# Mutating a nanobody against a Clostridium protein

The target is a CXXX repeat peptide modification system protein from Clostridium, possibly just one domain of it.

Target sequence: MLGVLKVFKEKLGNLKLNEREEILMLLERKWALEELMDALDSQPYSDEEKKDLHIRIVADLEKNQVAYKKWMSDITEKYHWKIGDEARCKIDFNTSEIFIVQQSE

The site spans helices and strands. The helical side carries Leu27, Trp31 and the acidic Glu21, Glu28, Glu35 and Asp38. Beside it, a strand from Cys89 to Asp92 leads into a loop holding Phe93 and Asn94.

The binder is a 123-residue nanobody, numbered sequentially along its chain rather than by an antibody scheme.

Starting sequence: QVQLVESGGGLVQAGGSLRLSCAASESILSFNAIGWFRQAPGPEREFVATIVIVRGRTYYRNSVKGRFTISRDNAKNTVYLQMNNMKPEDTAVYYCAAVRWLSMDLKKGYDYWGQGTQVTVSS

Folding the sequences together gives this model.
């Protein structure tokens, strides 16, 4: 077993239920929009319809990203958490815990 | 130690069906997502389908939508991939994968992987 599978984590705290639900909705919306984007070429849309839908999906993804960044900023300010690299920030949706995770080699 | 064991692979004629099973060594409720990836010769391992455990929401690669269905049986700690109307391009080794903690990218960061099961679709 590779040692790089060990994960070093620092628990920042617990999200309240409404905070967890807010971020989960943003993630689910992102995933649904990506699914829709991937599906554009397989649907019987005209070229013009595909172009219009693509533009709308990209705009909604950008709006969702802005909302995600605002959520992250609000939660870190509220609890005084230090989150440097957002890519290392993980959430356990079963326990509502939020972590910073690093993988050591 | 988490173990994921795939079963149900084999040879099928184009248009046929197979059902893959992924048995987990612990409760699937301990994962935030569990799903299926596949690898054919040449291309990289690709996302097929996943289920996000907390709400049971399912997500699919576009090319399998309407043909494949991911489902779960919590009591058996098992996730299934029902594959219908199969095509030669579905030929691959299919892997079960799970992640304990989600991030923004549902298709990446899976930590636990099975050994894979071969699926071959003849024309």
């Amino acid at each position: 077993m590779l040692g790089v599978l060990k994960v070093f984590k620092e628990k920042l705290g617990n999200l309240k239920l409404n905070e967890r639900e807010e971020i989960l909705m943003l993630l689910e919306r992102k995933w649904a929009l990506e699914e829709l984007m991937d599906a554009l070429d397989s649907q019987p849309y005209s070229d013009e319809e595909k172009k219009d839908l693509h533009i709308r999906i990209v705009a909604d993804l950008e709006k969702n990203q802005v909302a995600y960044k605002k959520w992250m900023s609000d939660i870190t300010e509220k609890y005084h958490w230090k989150i440097g690299d957002e890519a290392r920030c993980k959430i356990d949706f079963n326990t509502s815990e939020i972590f910073i995770v690093q993988q050591s080699e | 130690q988490v173990q994921l064991v795939e079963s149900g692979g084999g040879l099928v004629q184009a248009g046929g069906s197979l059902r893959l099973s992924c048995a987990a060594s612990e409760s699937i409720l301990s994962f935030n997502a569990i799903g299926w990836f596949r690898q054919a010769p040449g291309p990289e391992r690709e996302f097929v389908a996943t289920i996000v455990i907390v709400r049971g929401r399912t997500y699919y690669r576009n090319s399998v939508k309407g043909r494949f269905t991911i489902s779960r049986d919590n009591a058996k700690n098992t996730v299934y991939l029902q594959m219908n109307n199969m095509k030669p391009e579905d030929t691959a080794v299919y892997y079960c994968a799970a992640v304990r903690w989600l991030s923004m990218d549902l298709k990446k960061g899976y930590d636990y992987w099975g050994q894979g099961t071969q699926v071959t679709v003849s024309s």

Each trial mutates one nanobody residue in the running best, initially this starting design, and compares the two. Every structure, and every judgment that binding rises, falls or holds, is computed rather than measured.

## Trial 1: Ser103→Lys

Ser103, in CDR3, only grazes the target's Leu27, Cys89 and Lys90. The predicted verdict on Ser103→Lys is greatly reduced binding. No reliable docked arrangement emerges, perhaps because a long, positive side chain fits badly beside the target's own Lys90.

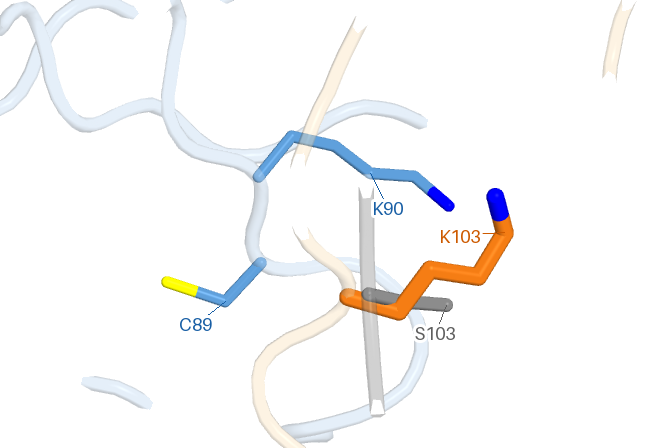
Ser103→Lys near Cys89 and Lys90, with the old side chain gray, the new one orange and target residues blue. In every panel, a dashed line is a polar contact in that particular model; the description keeps to bonds found in a majority of the models.

## Trial 2: Leu106→Arg

Leu106, also in CDR3, rests against the target's Trp31. It would seem that Leu106→Arg leaves predicted affinity far lower. The variant cannot be placed with confidence, and a charged group is plausibly a poor replacement for leucine's nonpolar contact with the ring.

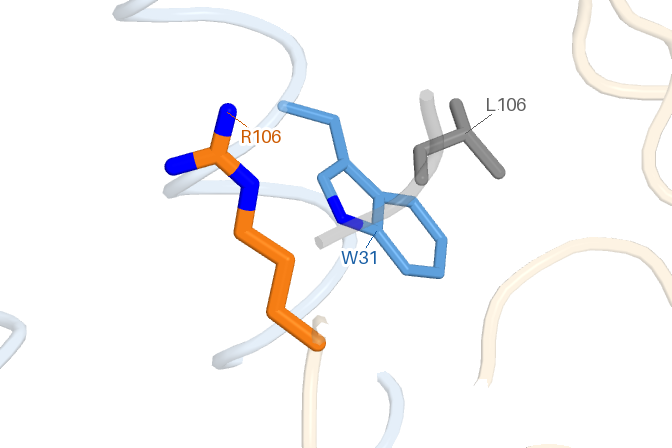
Leu106→Arg near the target's Trp31, with the variant overlaid on the earlier design's pose.

## Trial 3: Tyr59→Arg

Tyr59, in CDR2, also leans on the target's Trp31. With Tyr59→Arg, the nanobody is expected to bind about equally well. Arginine finds no lasting partner, while CDR3 trades some contacts for others, including a hydrogen bond from Ser103 to the backbone of the target's Ala87. The tyrosine appears dispensable.

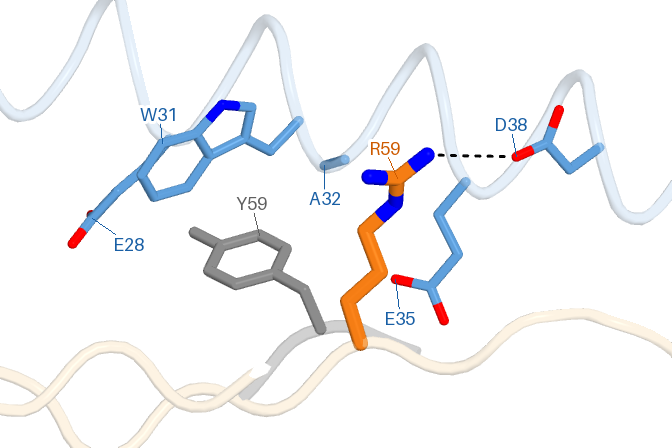
Tyr59→Arg with the target's Glu28, Trp31, Ala32, Glu35 and Asp38.

## Trial 4: Ser103→Ala

Alanine removes the hydroxyl from Ser103, which lightly brushes the target's Leu27, Cys89 and Lys90. The variant shows essentially unchanged binding in the model. Its methyl group sits against the target's Lys90, suggesting that small size matters more here than the hydroxyl.

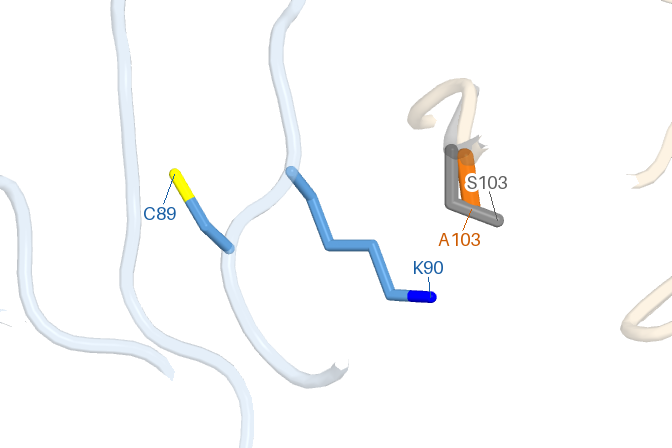
Ser103→Ala beside the target's Cys89 and Lys90.

## Trial 5: Arg55→Ile

Arg55, in CDR2, forms salt bridges with the target's Glu21 and Glu28 and lies against Leu24. The computed verdict on Arg55→Ile is little change in binding. Isoleucine only skims the target's Arg20 and Leu24, while the nanobody's Leu106 gains contact with Leu27 and Glu28. Exposed salt bridges compete with water, so these may be worth little.

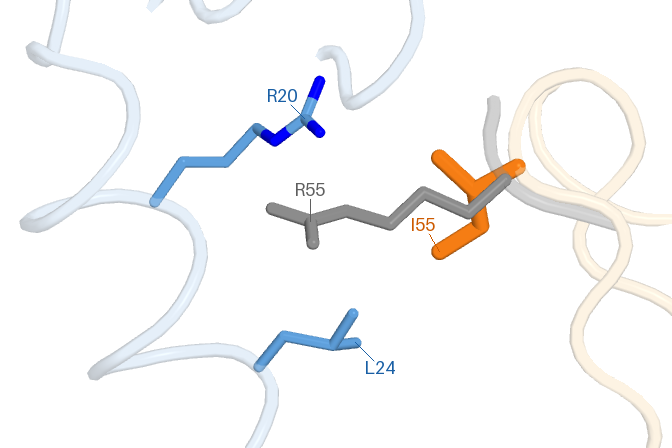
Arg55→Ile near the target's Arg20 and Leu24, with the old binder overlaid on the new pose.

## Trial 6: Leu102→Pro

Leu102, in CDR3, hydrogen-bonds backbone to backbone with the target's Ile91, and its side chain meets Phe93. Leu102→Pro appears to leave modelled affinity lower. Proline touches the target's Leu27, Trp31 and Phe93, but the Ile91 bond disappears. The nanobody moves, and its Phe31 and Asn32 lose hydrogen bonds to the target's Asp92–Asn94 stretch. Proline's rigid ring and missing backbone NH probably suit this strand poorly.

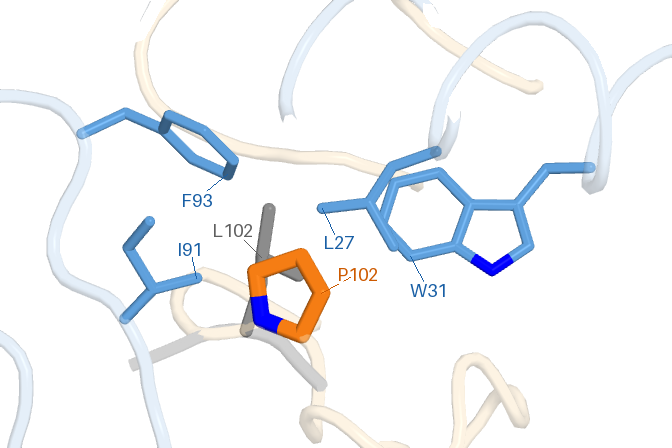
Leu102→Pro among the target's Leu27, Trp31, Ile91 and Phe93.

## Trial 7: Thr58→Arg

Thr58, in CDR2, has no consistent contact with the target. If Thr58→Arg is made, the nanobody is predicted to bind about as well. Arginine finds no partner either, so extra positive charge here seems to offer nothing.

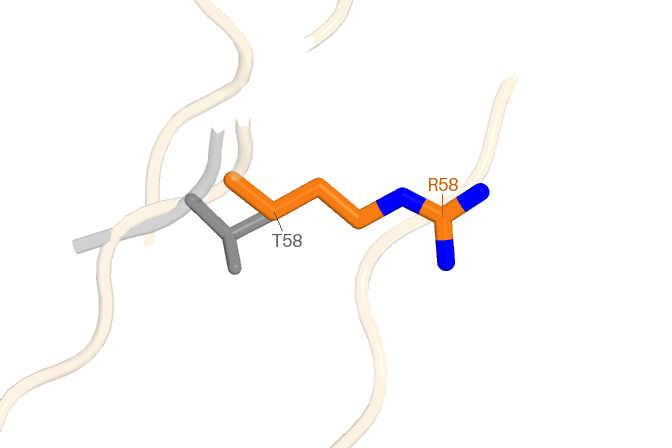
Thr58→Arg, with no target residue close enough to draw.

## Trial 8: Leu106→Val

Valine shortens the side chain with which Leu106 meets the target's Trp31. The variant shows poorer computed binding and has no dependable docked position. Valine is nonpolar too, so leucine's reach or shape probably matters as well.

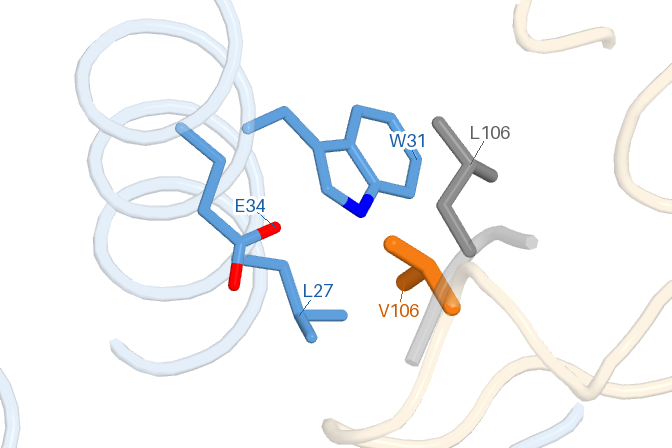
Leu106→Val with the target's Leu27, Trp31 and Glu34.

## Trial 9: Arg55→Thr

Threonine puts a small, neutral group where Arg55 reaches the target's Glu21, Glu28 and Leu24. The predicted verdict is roughly unchanged binding. Threonine makes only glancing contact with Leu24 and Glu28, and the nanobody's Lys65 loses its salt bridge to the target's Glu35. As with isoleucine, the charge at 55 looks optional.

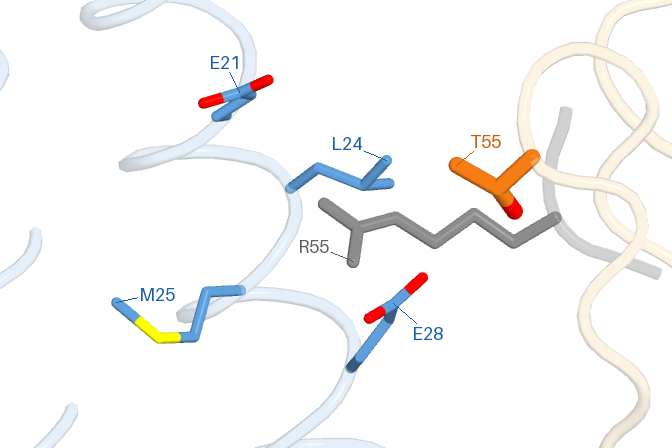
Arg55→Thr with the target's Glu21, Leu24, Met25 and Glu28.

## Trial 10: Leu106→Ser

Serine replaces Leu106, the neighbor of the target's Trp31, with something small and polar. It would seem that this leaves predicted affinity much lower. The model settles on no trustworthy complex, consistent with serine giving up both leucine's bulk and its nonpolar surface.

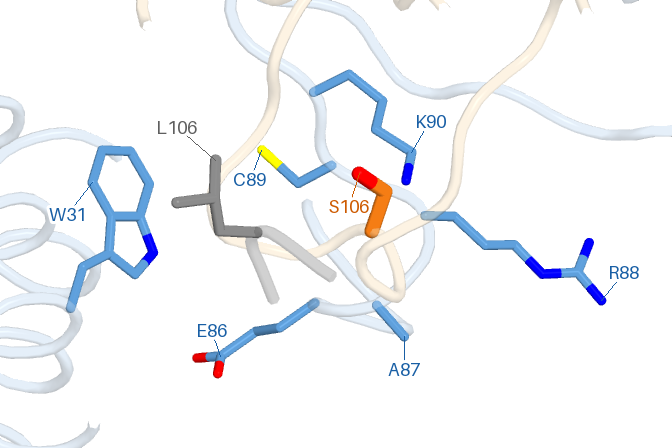
Leu106→Ser overlaid on the earlier design's pose, with the target's Trp31 and Glu86 through Lys90.

## Trial 11: Leu106→Tyr

Tyrosine brings an aromatic ring to where Leu106 touches the target's Trp31. With this mutation, the nanobody is expected to bind worse, and its placement is again uncertain. Bulk alone does not seem sufficient: the position apparently prefers leucine's size and aliphatic character together.

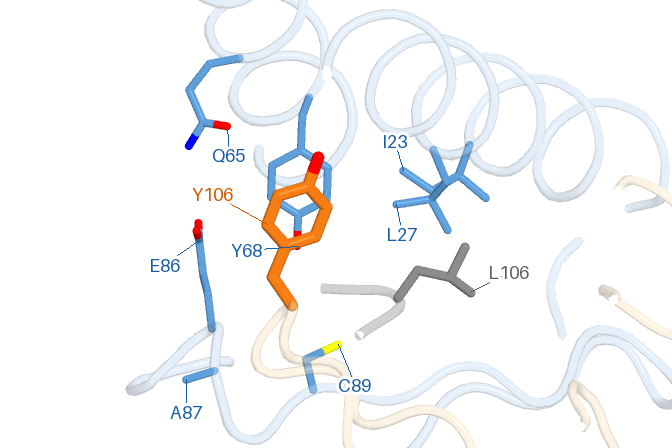
Leu106→Tyr overlaid on the earlier design's pose, with target residues including Leu27, Gln65, Tyr68 and Cys89.

## Trial 12: Val52→Phe

Val52, in CDR2, makes no persistent contact with the target. The Val52→Phe variant shows about the same modelled binding. Phenylalanine reaches the target's Glu28 and Trp31, but the nanobody repositions, and its Phe31 and Asn32 lose hydrogen bonds to the target's Asn94 and Asp92. Gains and losses may simply cancel.

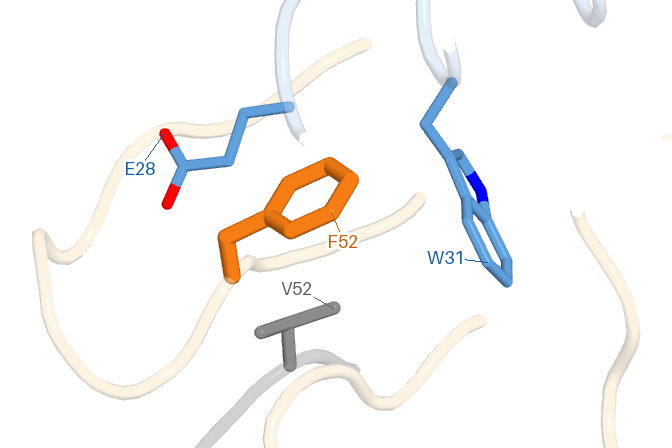
Val52→Phe beside the target's Glu28 and Trp31.

## Trial 13: Met104→Leu

Met104, in CDR3, nestles against the target's Leu27, Lys30 and Tyr68. The computed verdict on Met104→Leu is no real change in binding. Leucine sits instead among the target's Trp71, Met72, Ile83, Cys89 and Ile91, with backbone hydrogen bonds to Tyr68 and Cys89. These nonpolar surroundings look suitable, yet bring no predicted advantage.

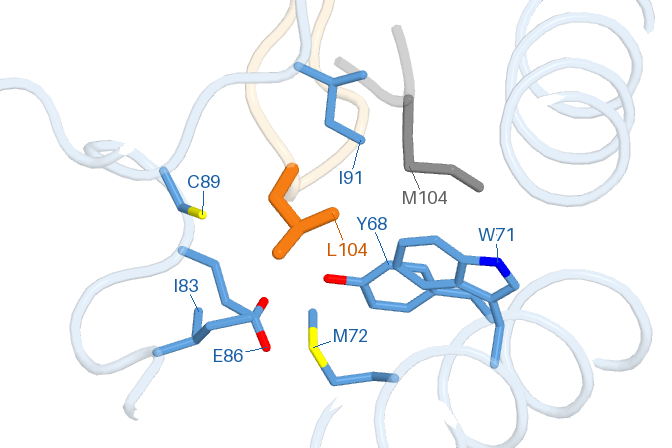
Met104→Leu among target residues including Tyr68, Trp71, Met72, Ile83, Cys89 and Ile91, with the old binder overlaid on the new pose.

## Trial 14: Leu29→Arg

Leu29, in CDR1, hydrogen-bonds through its backbone to the target's Asn94. Leu29→Arg appears to leave predicted affinity higher, and the variant becomes the running best. Arginine keeps that bond and adds no other, so the contacts do not explain the gain.

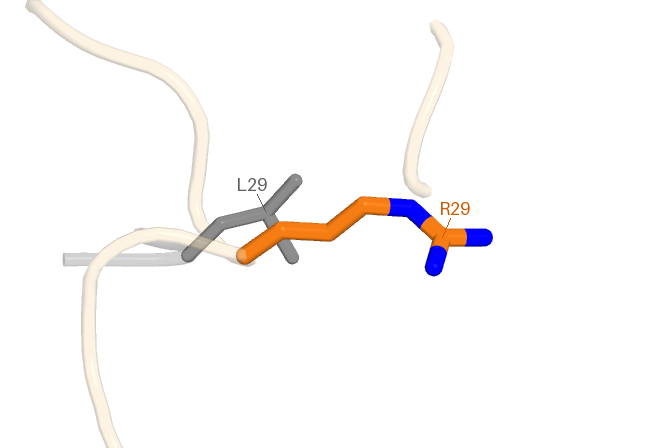
Leu29→Arg, with no target residue near enough to be shown.

## Trial 15: Met104→Gln

In the design carrying Arg29, Met104 lies against the target's Leu27, Lys30 and Tyr68, with backbone hydrogen bonds to Lys30 and Trp31. If Met104→Gln is made, the nanobody is predicted to bind far better, so Gln104 joins Arg29 in the running best.

Glutamine preserves all those contacts, which leaves the large gain without a clear cause. One possibility is that it matches methionine's reach while offering a polar tip near the target's Gln65, something leucine cannot do.

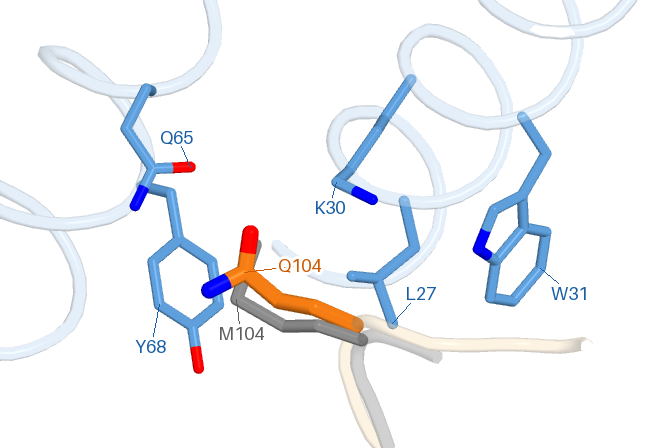
Met104→Gln with the target's Leu27, Lys30, Trp31, Gln65 and Tyr68.

## Trial 16: Ser103→Gly

In the running best, Ser103 lightly touches the target's Leu27, Trp31, Cys89 and Lys90. The Ser103→Gly variant shows much poorer computed binding. Glycine still skims most of these, but the nanobody shifts and its Val54 and Arg55 leave the target's Leu24. Since alanine was tolerated earlier, glycine may make the loop too flexible.

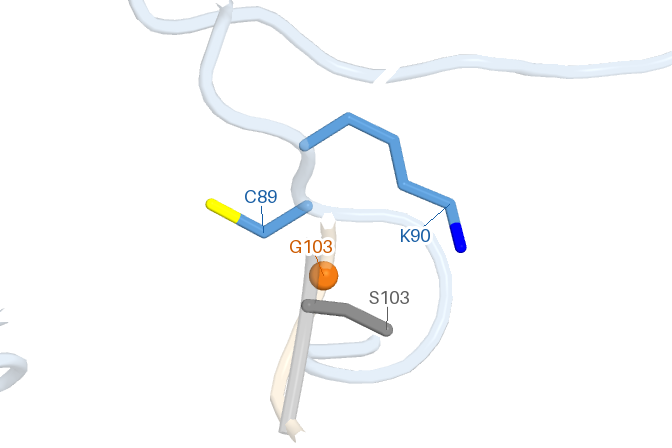
Ser103→Gly beside the target's Cys89 and Lys90.

## Trial 17: Leu102→Ser

Leu102 pairs its backbone with the target's Ile91 and sets its side chain against Phe93. The predicted verdict on Leu102→Ser is sharply reduced binding. Serine keeps the pairing, adds a hydrogen bond to Ile91's backbone and still touches Phe93. Taken with proline, this suggests that the position needs both the backbone bond and a substantial nonpolar side chain.

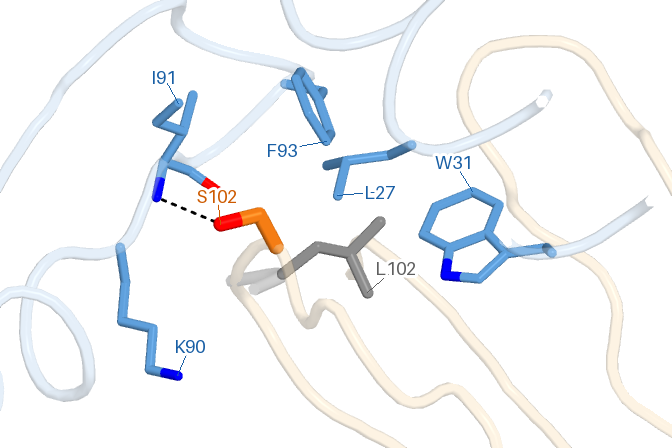
Leu102→Ser with the target's Leu27, Trp31, Lys90, Ile91 and Phe93.

## Trial 18: Trp101→Glu

Trp101, in CDR3, lies across the target's Lys9, Lys90, Asp92 and Phe99. It would seem that Trp101→Glu leaves predicted affinity higher, and the mutation is carried forward. Glutamate retains those neighbors, also touches Ile91 and forms a salt bridge with Lys9, while the nanobody's Leu102 gains contact with the target's Trp31. A negative charge probably suits this lysine-flanked spot better than a large ring.

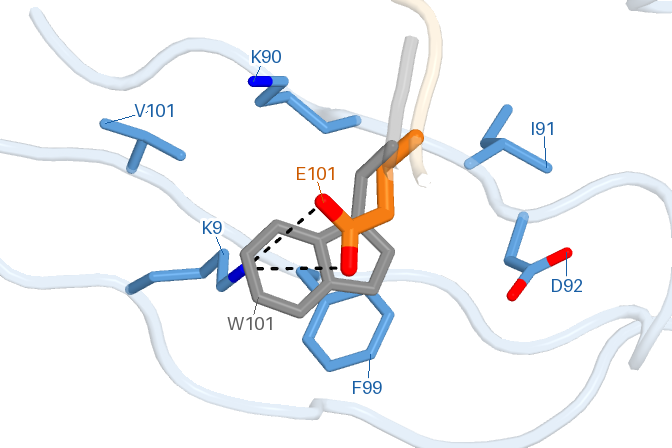
Trp101→Glu with the target's Lys9, Lys90, Ile91, Asp92, Phe99 and Val101.

## The resulting design

The overall best is Leu29→Arg/Trp101→Glu/Met104→Gln. It is predicted to bind far better than the starting design, with a confidently modelled interface in which Gln104 also hydrogen-bonds to the target's Gln65.

Final sequence: QVQLVESGGGLVQAGGSLRLSCAASESIRSFNAIGWFRQAPGPEREFVATIVIVRGRTYYRNSVKGRFTISRDNAKNTVYLQMNNMKPEDTAVYYCAAVRELSQDLKKGYDYWGQGTQVTVSS

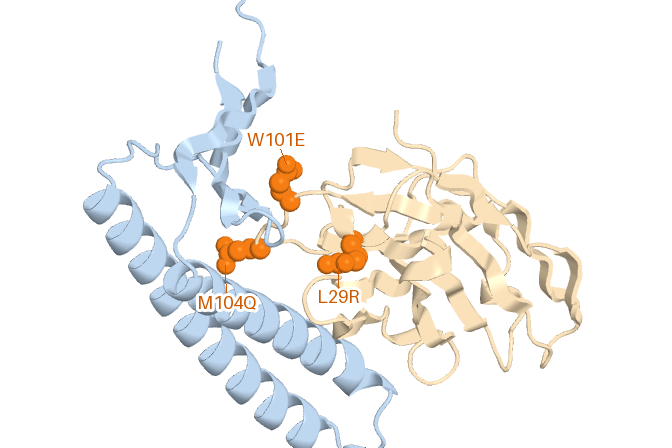
The final complex, with the target pale blue, the binder pale orange and side chains that differ from the start as orange spheres.

## What this target wants from a binder

The predictions favor an interface carried by CDR3. They prefer glutamate at 101, facing the target's Lys9 and Lys90, and leucine at 102, pairing with Ile91's backbone and touching Trp31 and Phe93. Position 103 suits serine or alanine. Position 104 does best with glutamine, beside the target's Leu27, Lys30, Gln65 and Tyr68, and 106 with leucine against Trp31.

In CDR1, arginine is favored at 29 for unclear reasons, and the nanobody's Arg29, Phe31 and Asn32 hydrogen-bond to the target's Asp92–Asn94 stretch. CDR2 looks forgiving: the mutations tried at 52, 55, 58 and 59 barely alter predicted binding, even when salt bridges are lost.

The models argue against proline or serine at 102, lysine or glycine at 103, and arginine, serine, valine or tyrosine at 106. Above all, they favor keeping the nonpolar contacts of Leu102 and Leu106 and placing polar groups where the target offers a partner.